Minibinder variants against a Bacillota PadR transcription regulator

The target is transcription regulator PadR, N-terminal, from Bacillota.

Target sequence: MNQDTDHRTWMKIILALYILKILQAEGPMHGNKLAEEVKRRSLSTIIPNPNALYPLLRILEERGYITGHWEHPSKRSKRAYSITEAGIEHIPSLQERVTNRFNQVQHTMNILRKDLLEADGGEPE

Starting binder sequence: DIFAPPKTEKEKLEFLYKFYATFAFNYLQKYLYLVKNGGDPDDAREALRQFKENFAKAESAYRKLQQ

Modelled complex:
Amino acid sequence: MNQDTDHRTWMKIILALYILKILQAEGPMHGNKLAEEVKRRSLSTIIPNPNALYPLLRILEERGYITGHWEHPSKRSKRAYSITEAGIEHIPSLQERVTNRFNQVQHTMNILRKDLLEADGGEPE
Amino acid sequence: DIFAPPKTEKEKLEFLYKFYATFAFNYLQKYLYLVKNGGDPDDAREALRQFKENFAKAESAYRKLQQ
């Protein structure tokens, strides 16, 4: 099992969660609009580029969490994505993973910062 | 909802700290894994760069919360 390489995918996990929640809340959307909404909702902490976004959309579609369709037959390459029932059902699992990670890191940082603040104000005991 | 839009400057800073601190920690873990396991040196350098960038942003948000 390659657990440490799974940490390299955390940006993809967070991005996938944003994509599914945006599609659930706002309905079908093209990839460029999804990227704009992710950036806006994440306060620019996540800025998807096409080289990261479209492979992830392909994976989500292959797994059945979203489905794509061409919005207009006469328009070139404008693909709109919709969340599926399976995608909706997957959201709680993704949200739990992301939330647990956020909580773990914040808890650890709070402990370390309290130790540093104690050192800043005087001698450790 | 962990992605609810923040409404105040304090909530915005808390949001930024949470995301940047978590990204920094994840990149540090990736860096340490790559170094310990003989990973691609270019991948390790990028992970370290991302750690430093995200850590600086997290610390900036934290310091503003203390003002």

Nothing here has been tested at the bench: the structures and all effects on binding are a model's predictions.

Step 1 makes the swap N26F in the binder's first helix, and the variant is predicted to bind worse than the start. Binder N26 hydrogen bonds to target R101, whereas the phenylalanine rests against target H7. Binder Q29 also loses its hydrogen bond to R101. New contacts appear with target Q3 and M109, but the ring may be too bulky or too nonpolar for this polar patch. The start remains the current lead.

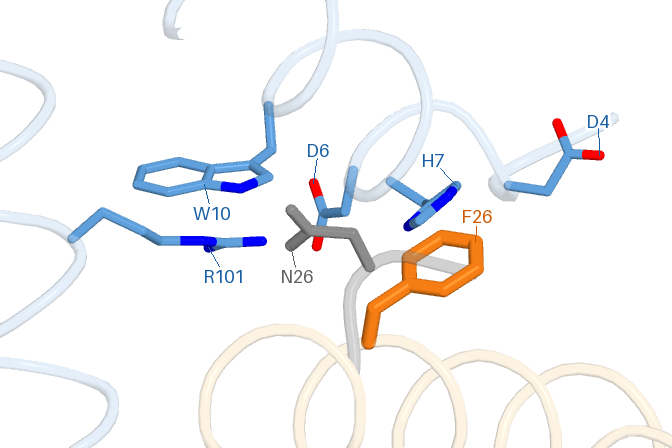
N26F among target D4, D6, H7, W10 and R101, with the old side chain in gray, the new one in orange and target residues in blue. Dashes in these pictures mark polar contacts in a single prediction; the description keeps to bonds found in a majority of the models.

Step 2, D1T at the tip of the binder's N-terminal loop, is predicted to be neutral. The aspartate only grazes target K21 and Q95, and the threonine finds no lasting partner. With so little contact in this pose, removing the charge probably costs little. The swap is not kept.

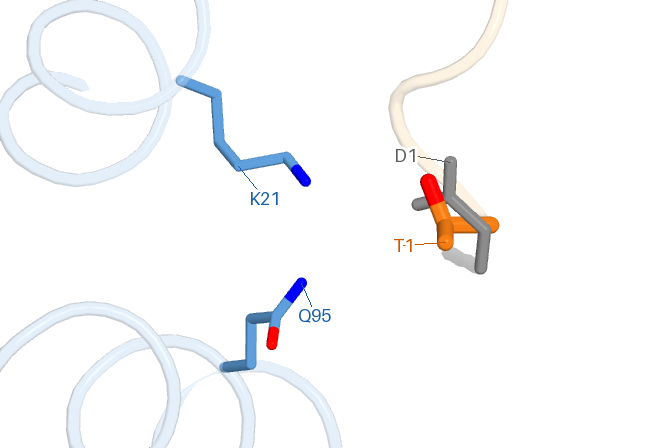
D1T beside target K21 and Q95.

Step 3 tries Y62W in the binder's second helix, and the calculation shows no real preference. The tryptophan lies against target R113, as the tyrosine does, and also reaches target E125. The larger ring's extra contact brings no evident gain, so Y62 stays.

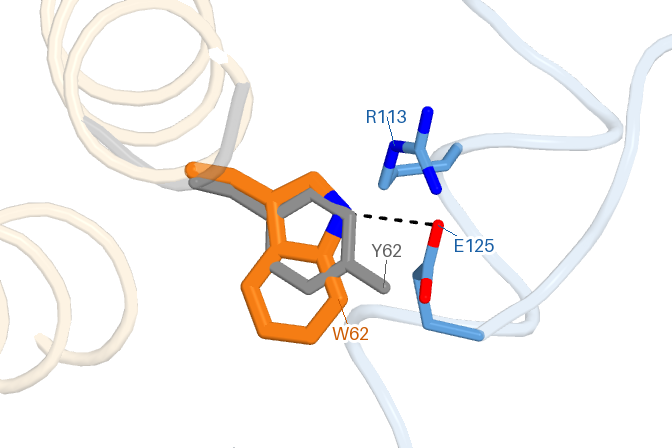
Y62W with target R113 and E125, the old binder superimposed on the new pose.

In step 4, F15E in the first helix is strongly disfavored by the calculation. Binder F15 sits against target S42 and L43, where a target helix gives way to a loop. The glutamate variant cannot be placed reliably on the target, so there are no new contacts to compare. A likely reason is the cost of pulling a carboxylate out of water to cover a leucine. The current lead is unchanged.

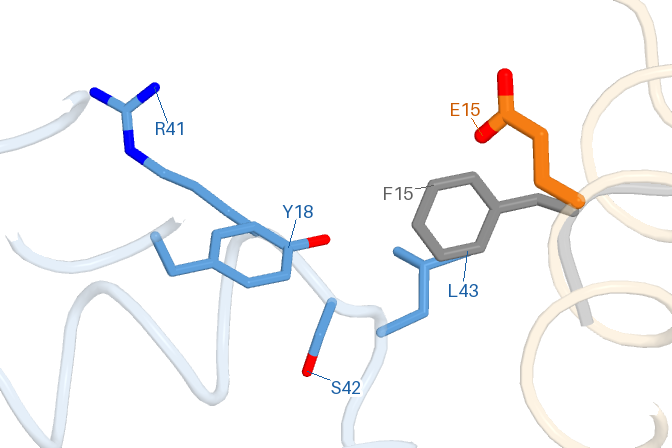
F15E superimposed on the earlier design's pose, near target Y18, R41, S42 and L43.

Step 5, K12L near the beginning of the first helix, performs on a par with the current lead in silico. The lysine leans on target L43, while the shorter leucine hardly reaches it despite being more hydrophobic. In the binder's loop, F3 moves from target L17 and Y18 to target I22 and A25, and binder I2 takes up the contact with Y18. These exchanges appear to balance, and K12 is retained.

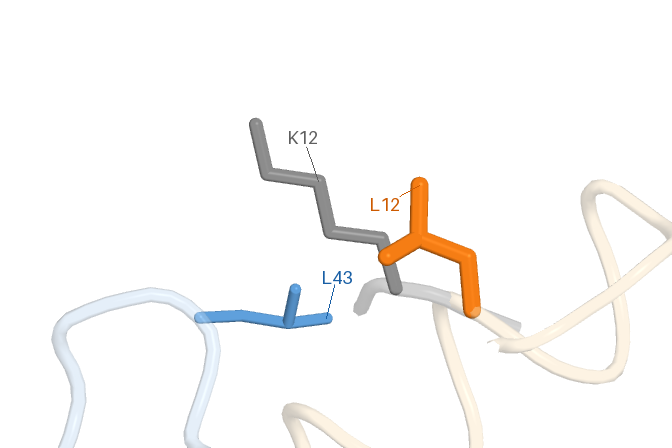
K12L next to target L43.

Step 6 introduces Y62D, which leaves predicted binding about the same. The tyrosine's contact with target R113 disappears, and the aspartate forms no steady interaction in its place, even though the charges are complementary. Elsewhere, binder Y33 meets target Q3. Since both tryptophan and aspartate are tolerated, position 62 seems to contribute little. The swap is set aside.

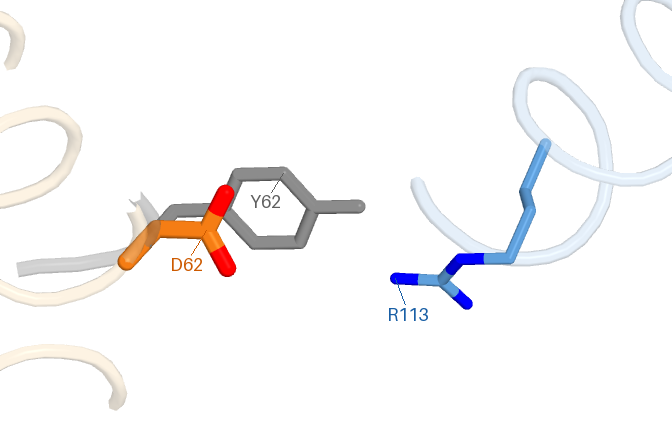
Y62D next to target R113.

For step 7, K18M in the first helix, the predicted effect is neutral. Methionine lies against target F102 just as the lysine does, which suggests that this contact depends on the hydrocarbon part of the side chain and does not need the charge. Binder F3 and A21 gain some packing while binder T22 and F23 lose some. The start is still the current lead.

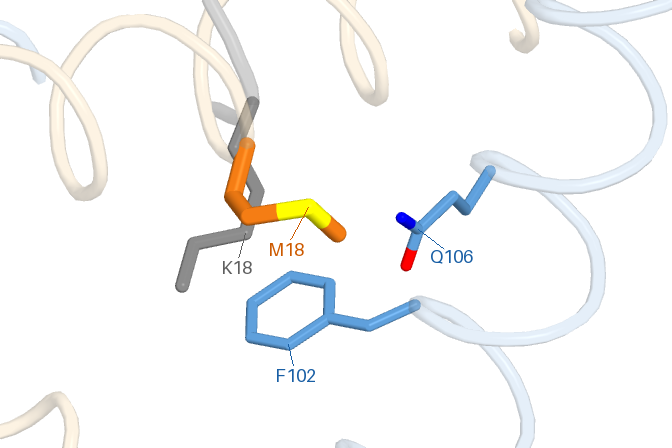
K18M with target F102 and Q106.

Step 8, K18R, is predicted to stabilize the complex. The arginine keeps the contact with target F102 and extends to Q106, one turn along the same target helix, while binder F3 gains a contact with target V98. Neither lysine nor methionine engages Q106, so the benefit plausibly comes from arginine's longer reach and its broad, polar guanidinium group. The K18R variant becomes the current lead.

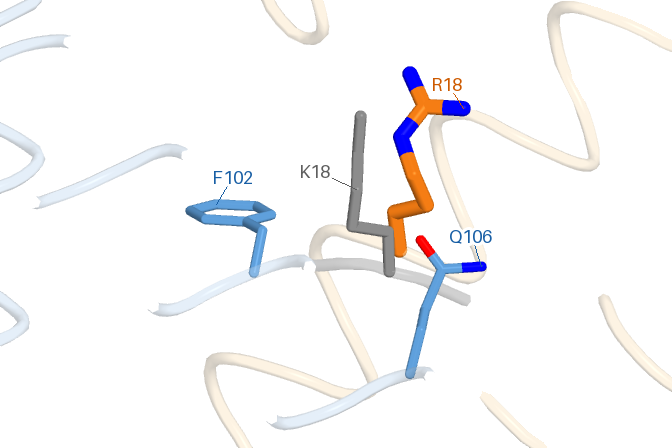
K18R with target F102 and Q106.

Step 9 adds F15Y, and the variant underperforms the current lead in silico. The tyrosine still touches target S42 and makes hydrogen bonds to target Y18 and the backbone of target R41, but it no longer covers target L43. Binder F23 also loses target I46, and binder Q29 loses its bond to target R101. The new hydrogen bonds may not repay the lost interactions and the cost of stripping water from the hydroxyl. The swap is dropped.

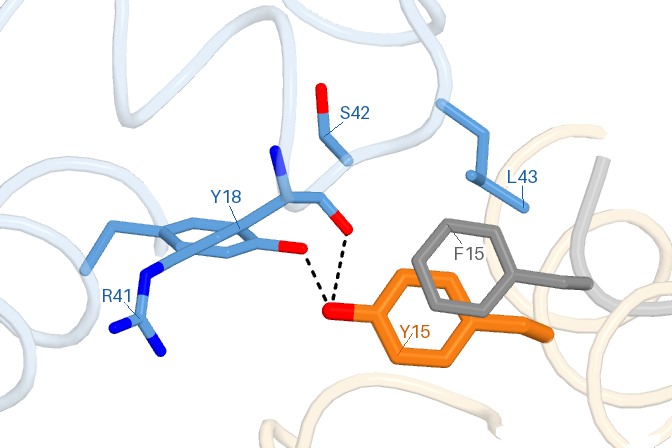
F15Y among target Y18, R41, S42 and L43.

Step 10, Q29N further along the first helix, is predicted to be deleterious. The glutamine rests on target H7 and hydrogen bonds to target R101. Asparagine carries the same amide on a chain one carbon shorter and only brushes those residues, while binder F25 trades R101 for target M109. In this pose, the glutamine's length seems necessary to reach its partners, and Q29 stays.

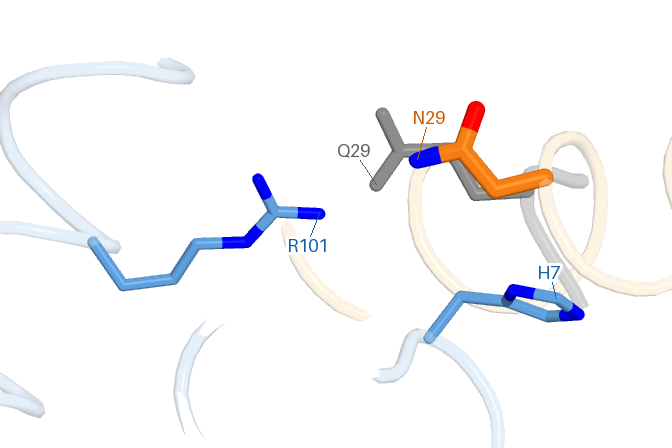
Q29N with target H7 and R101.

The swap in step 11 is F15V, and the calculation favors it. Valine keeps the contacts with target S42 and L43 using a much smaller nonpolar side chain, and the binder shifts on the target. In the binder's loop, F3 gains a contact with target I14 and a hydrogen bond from its backbone to target R41, and P5 settles against R41. In exchange, binder Y17 loses its hydrogen bond to target R113, and binder F19 and T22 leave target F102. Removing the ring may let the loop seat more closely while L43 stays covered. The current lead now carries K18R and F15V.

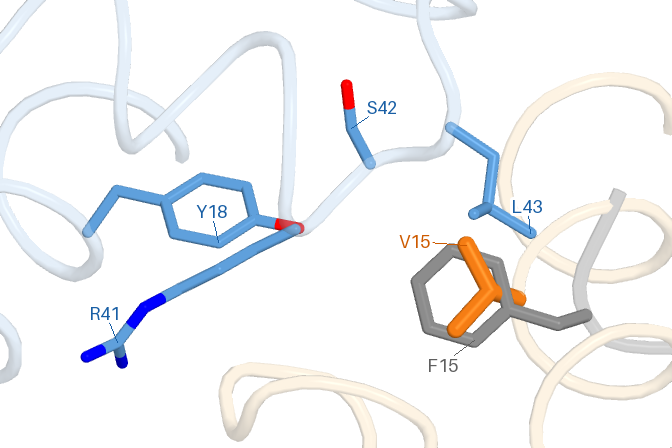
F15V among target Y18, R41, S42 and L43.

Step 12, Q29E, is predicted to bind about as well as the current lead. In the shifted pose, binder Q29 lies against target Q3, whereas the glutamate forms a salt bridge with target R101. Ion pairs near solvent often yield little net energy because both partners are already well hydrated, which may be the case here. The swap is not carried forward.

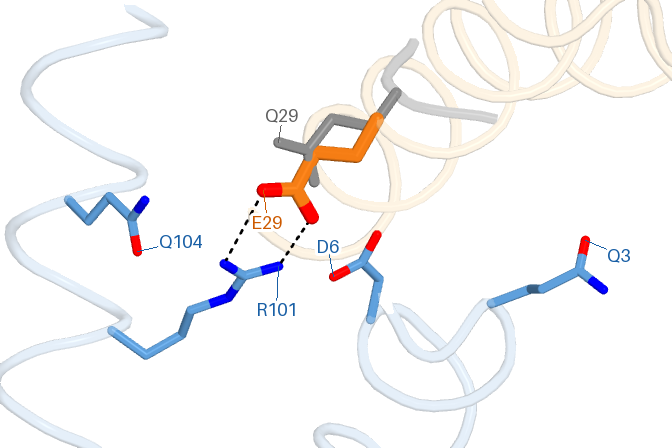
Q29E with target Q3, D6, R101 and Q104.

Step 13 applies Q29N to the lead containing V15, and the predicted effect is neutral. Asparagine touches target Q3 just as glutamine does. The contrast with step 10 probably reflects the pose, since Q29 no longer has a hydrogen bond to target R101 to lose. The cost of a swap can thus depend on the design it is made in. Q29 is retained.

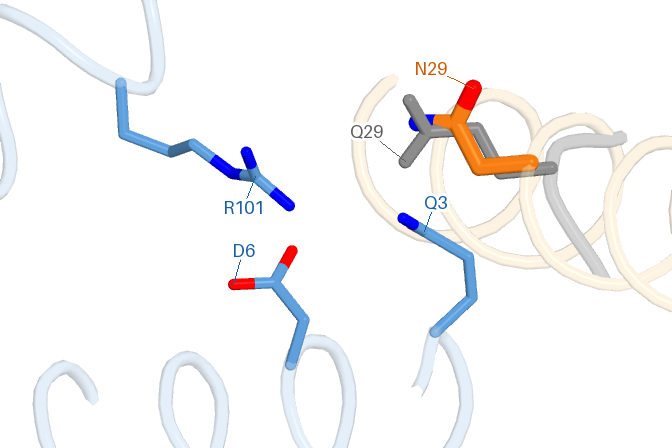
Q29N with target Q3, D6 and R101.

In step 14, N26Q is neither favored nor disfavored by the calculation. Binder N26 now hydrogen bonds to target H7 and R101. The glutamine stays against H7 but makes neither bond, and binder Y17 loses its hold on target Q106. Lost hydrogen bonds at position 26 are therefore an incomplete explanation for N26F, and a modest polar side chain may be what matters, although the two swaps are made in different poses. N26 stays.

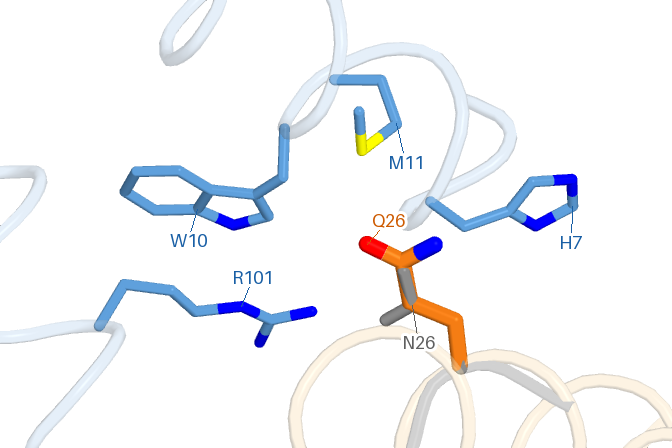
N26Q among target H7, W10, M11 and R101.

Step 15, V15S, is predicted to destabilize the complex severely. The valine sits on target S42 and L43, but with serine the model finds no dependable binding arrangement. Small size alone is evidently not enough. Taken with the glutamate and tyrosine variants, this suggests that position 15 needs a nonpolar surface to lay against L43. The current lead keeps V15.

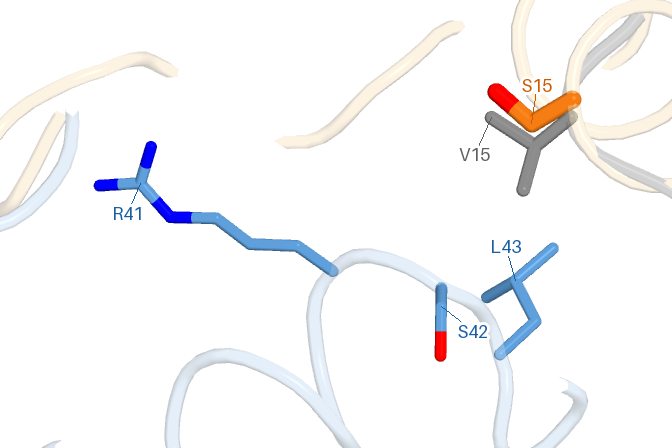
V15S superimposed on the earlier design's pose, near target R41, S42 and L43.

Step 16 places Y17E in the first helix, with no appreciable change in predicted binding. The tyrosine both rests against target Q106 and hydrogen bonds to it, while the glutamate makes only glancing contact with target Q106 and R113. As in step 14, the interaction between Y17 and Q106 looks dispensable. The swap is not adopted.

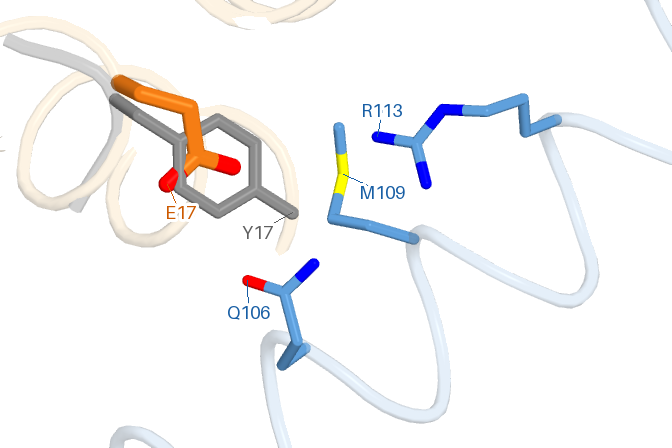
Y17E with target Q106, M109 and R113.

Step 17, K30I in the first helix, roughly matches the current lead in silico. The lysine skims target Q3 and D4, and the isoleucine comes only marginally within reach of target H7. Binder Y17 again parts from target Q106. Position 30 probably lies too far out on the rim for a hydrophobic side chain to bury much surface, and K30 remains.

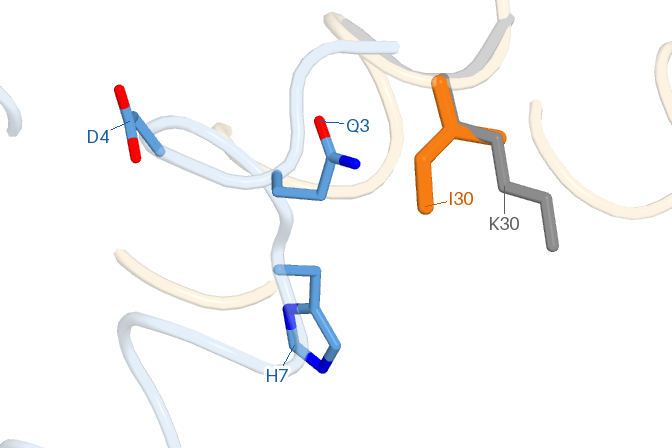
K30I with target Q3, D4 and H7.

Step 18 makes the swap D1N, which is predicted to be neutral. In the current lead, binder D1 forms a salt bridge with target K21, whereas the uncharged asparagine has only slight contact with target K21 and Q95. Together with D1T, this suggests that a charge at the end of the chain adds little, perhaps because termini tend to be mobile and well hydrated. D1 is kept.

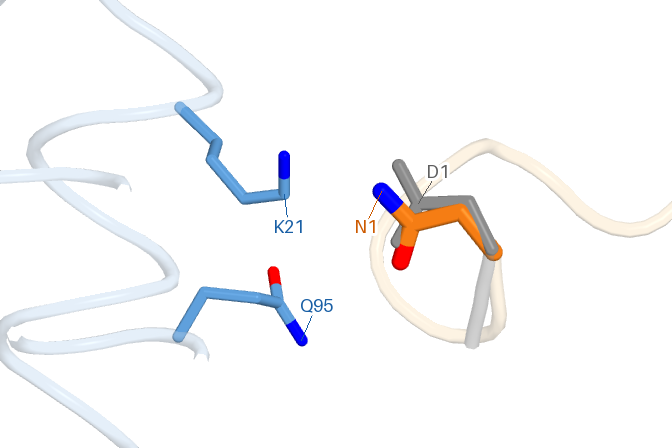
D1N beside target K21 and Q95.

The best design overall is the lead from step 11, which combines K18R and F15V. It is predicted to bind far better than the start, and its interface is modelled with confidence.

Final binder sequence: DIFAPPKTEKEKLEVLYRFYATFAFNYLQKYLYLVKNGGDPDDAREALRQFKENFAKAESAYRKLQQ

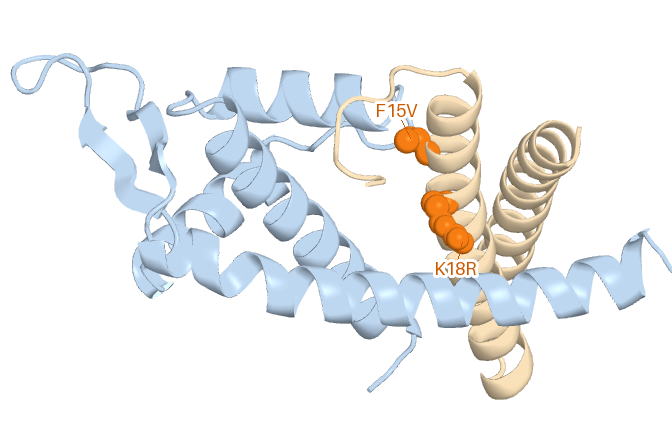
The whole final complex, with the target in pale blue, the binder in pale orange and the side chains changed by F15V and K18R as orange spheres.

The predictions favor a compact nonpolar side chain at binder position 15, against target S42 and L43. Valine does best among those tried and phenylalanine is workable. At binder position 18 they favor arginine, which in the final model lies on target F102 and hydrogen bonds to target Q106. At binder position 26, an amide suits target H7 and R101 better than phenylalanine does.

Much of the remaining modelled interface is aromatic. Binder F3 nestles among target I14, L17, Y18, K21, V98 and F102, and binder F19 and F23 together cover target M11, I14, Y18 and the loop at T45 and I46. Binder F25, F51 and F55 line the helical stretch of the target from R101 to L117, where binder E59 forms a salt bridge with target R113. None of these binder positions is varied, so their importance is inferred from contacts alone.

Binder positions 1, 12, 17, 30 and 62 tolerate the swaps tried without predicted gain. The calculations argue against charged or hydroxyl-bearing side chains at position 15, against a bulky nonpolar ring at position 26, and against shortening Q29 in a pose where it bonds to target R101. They also give no reason to count an added hydrogen bond or salt bridge as an improvement in itself, especially when it comes at the expense of nonpolar packing.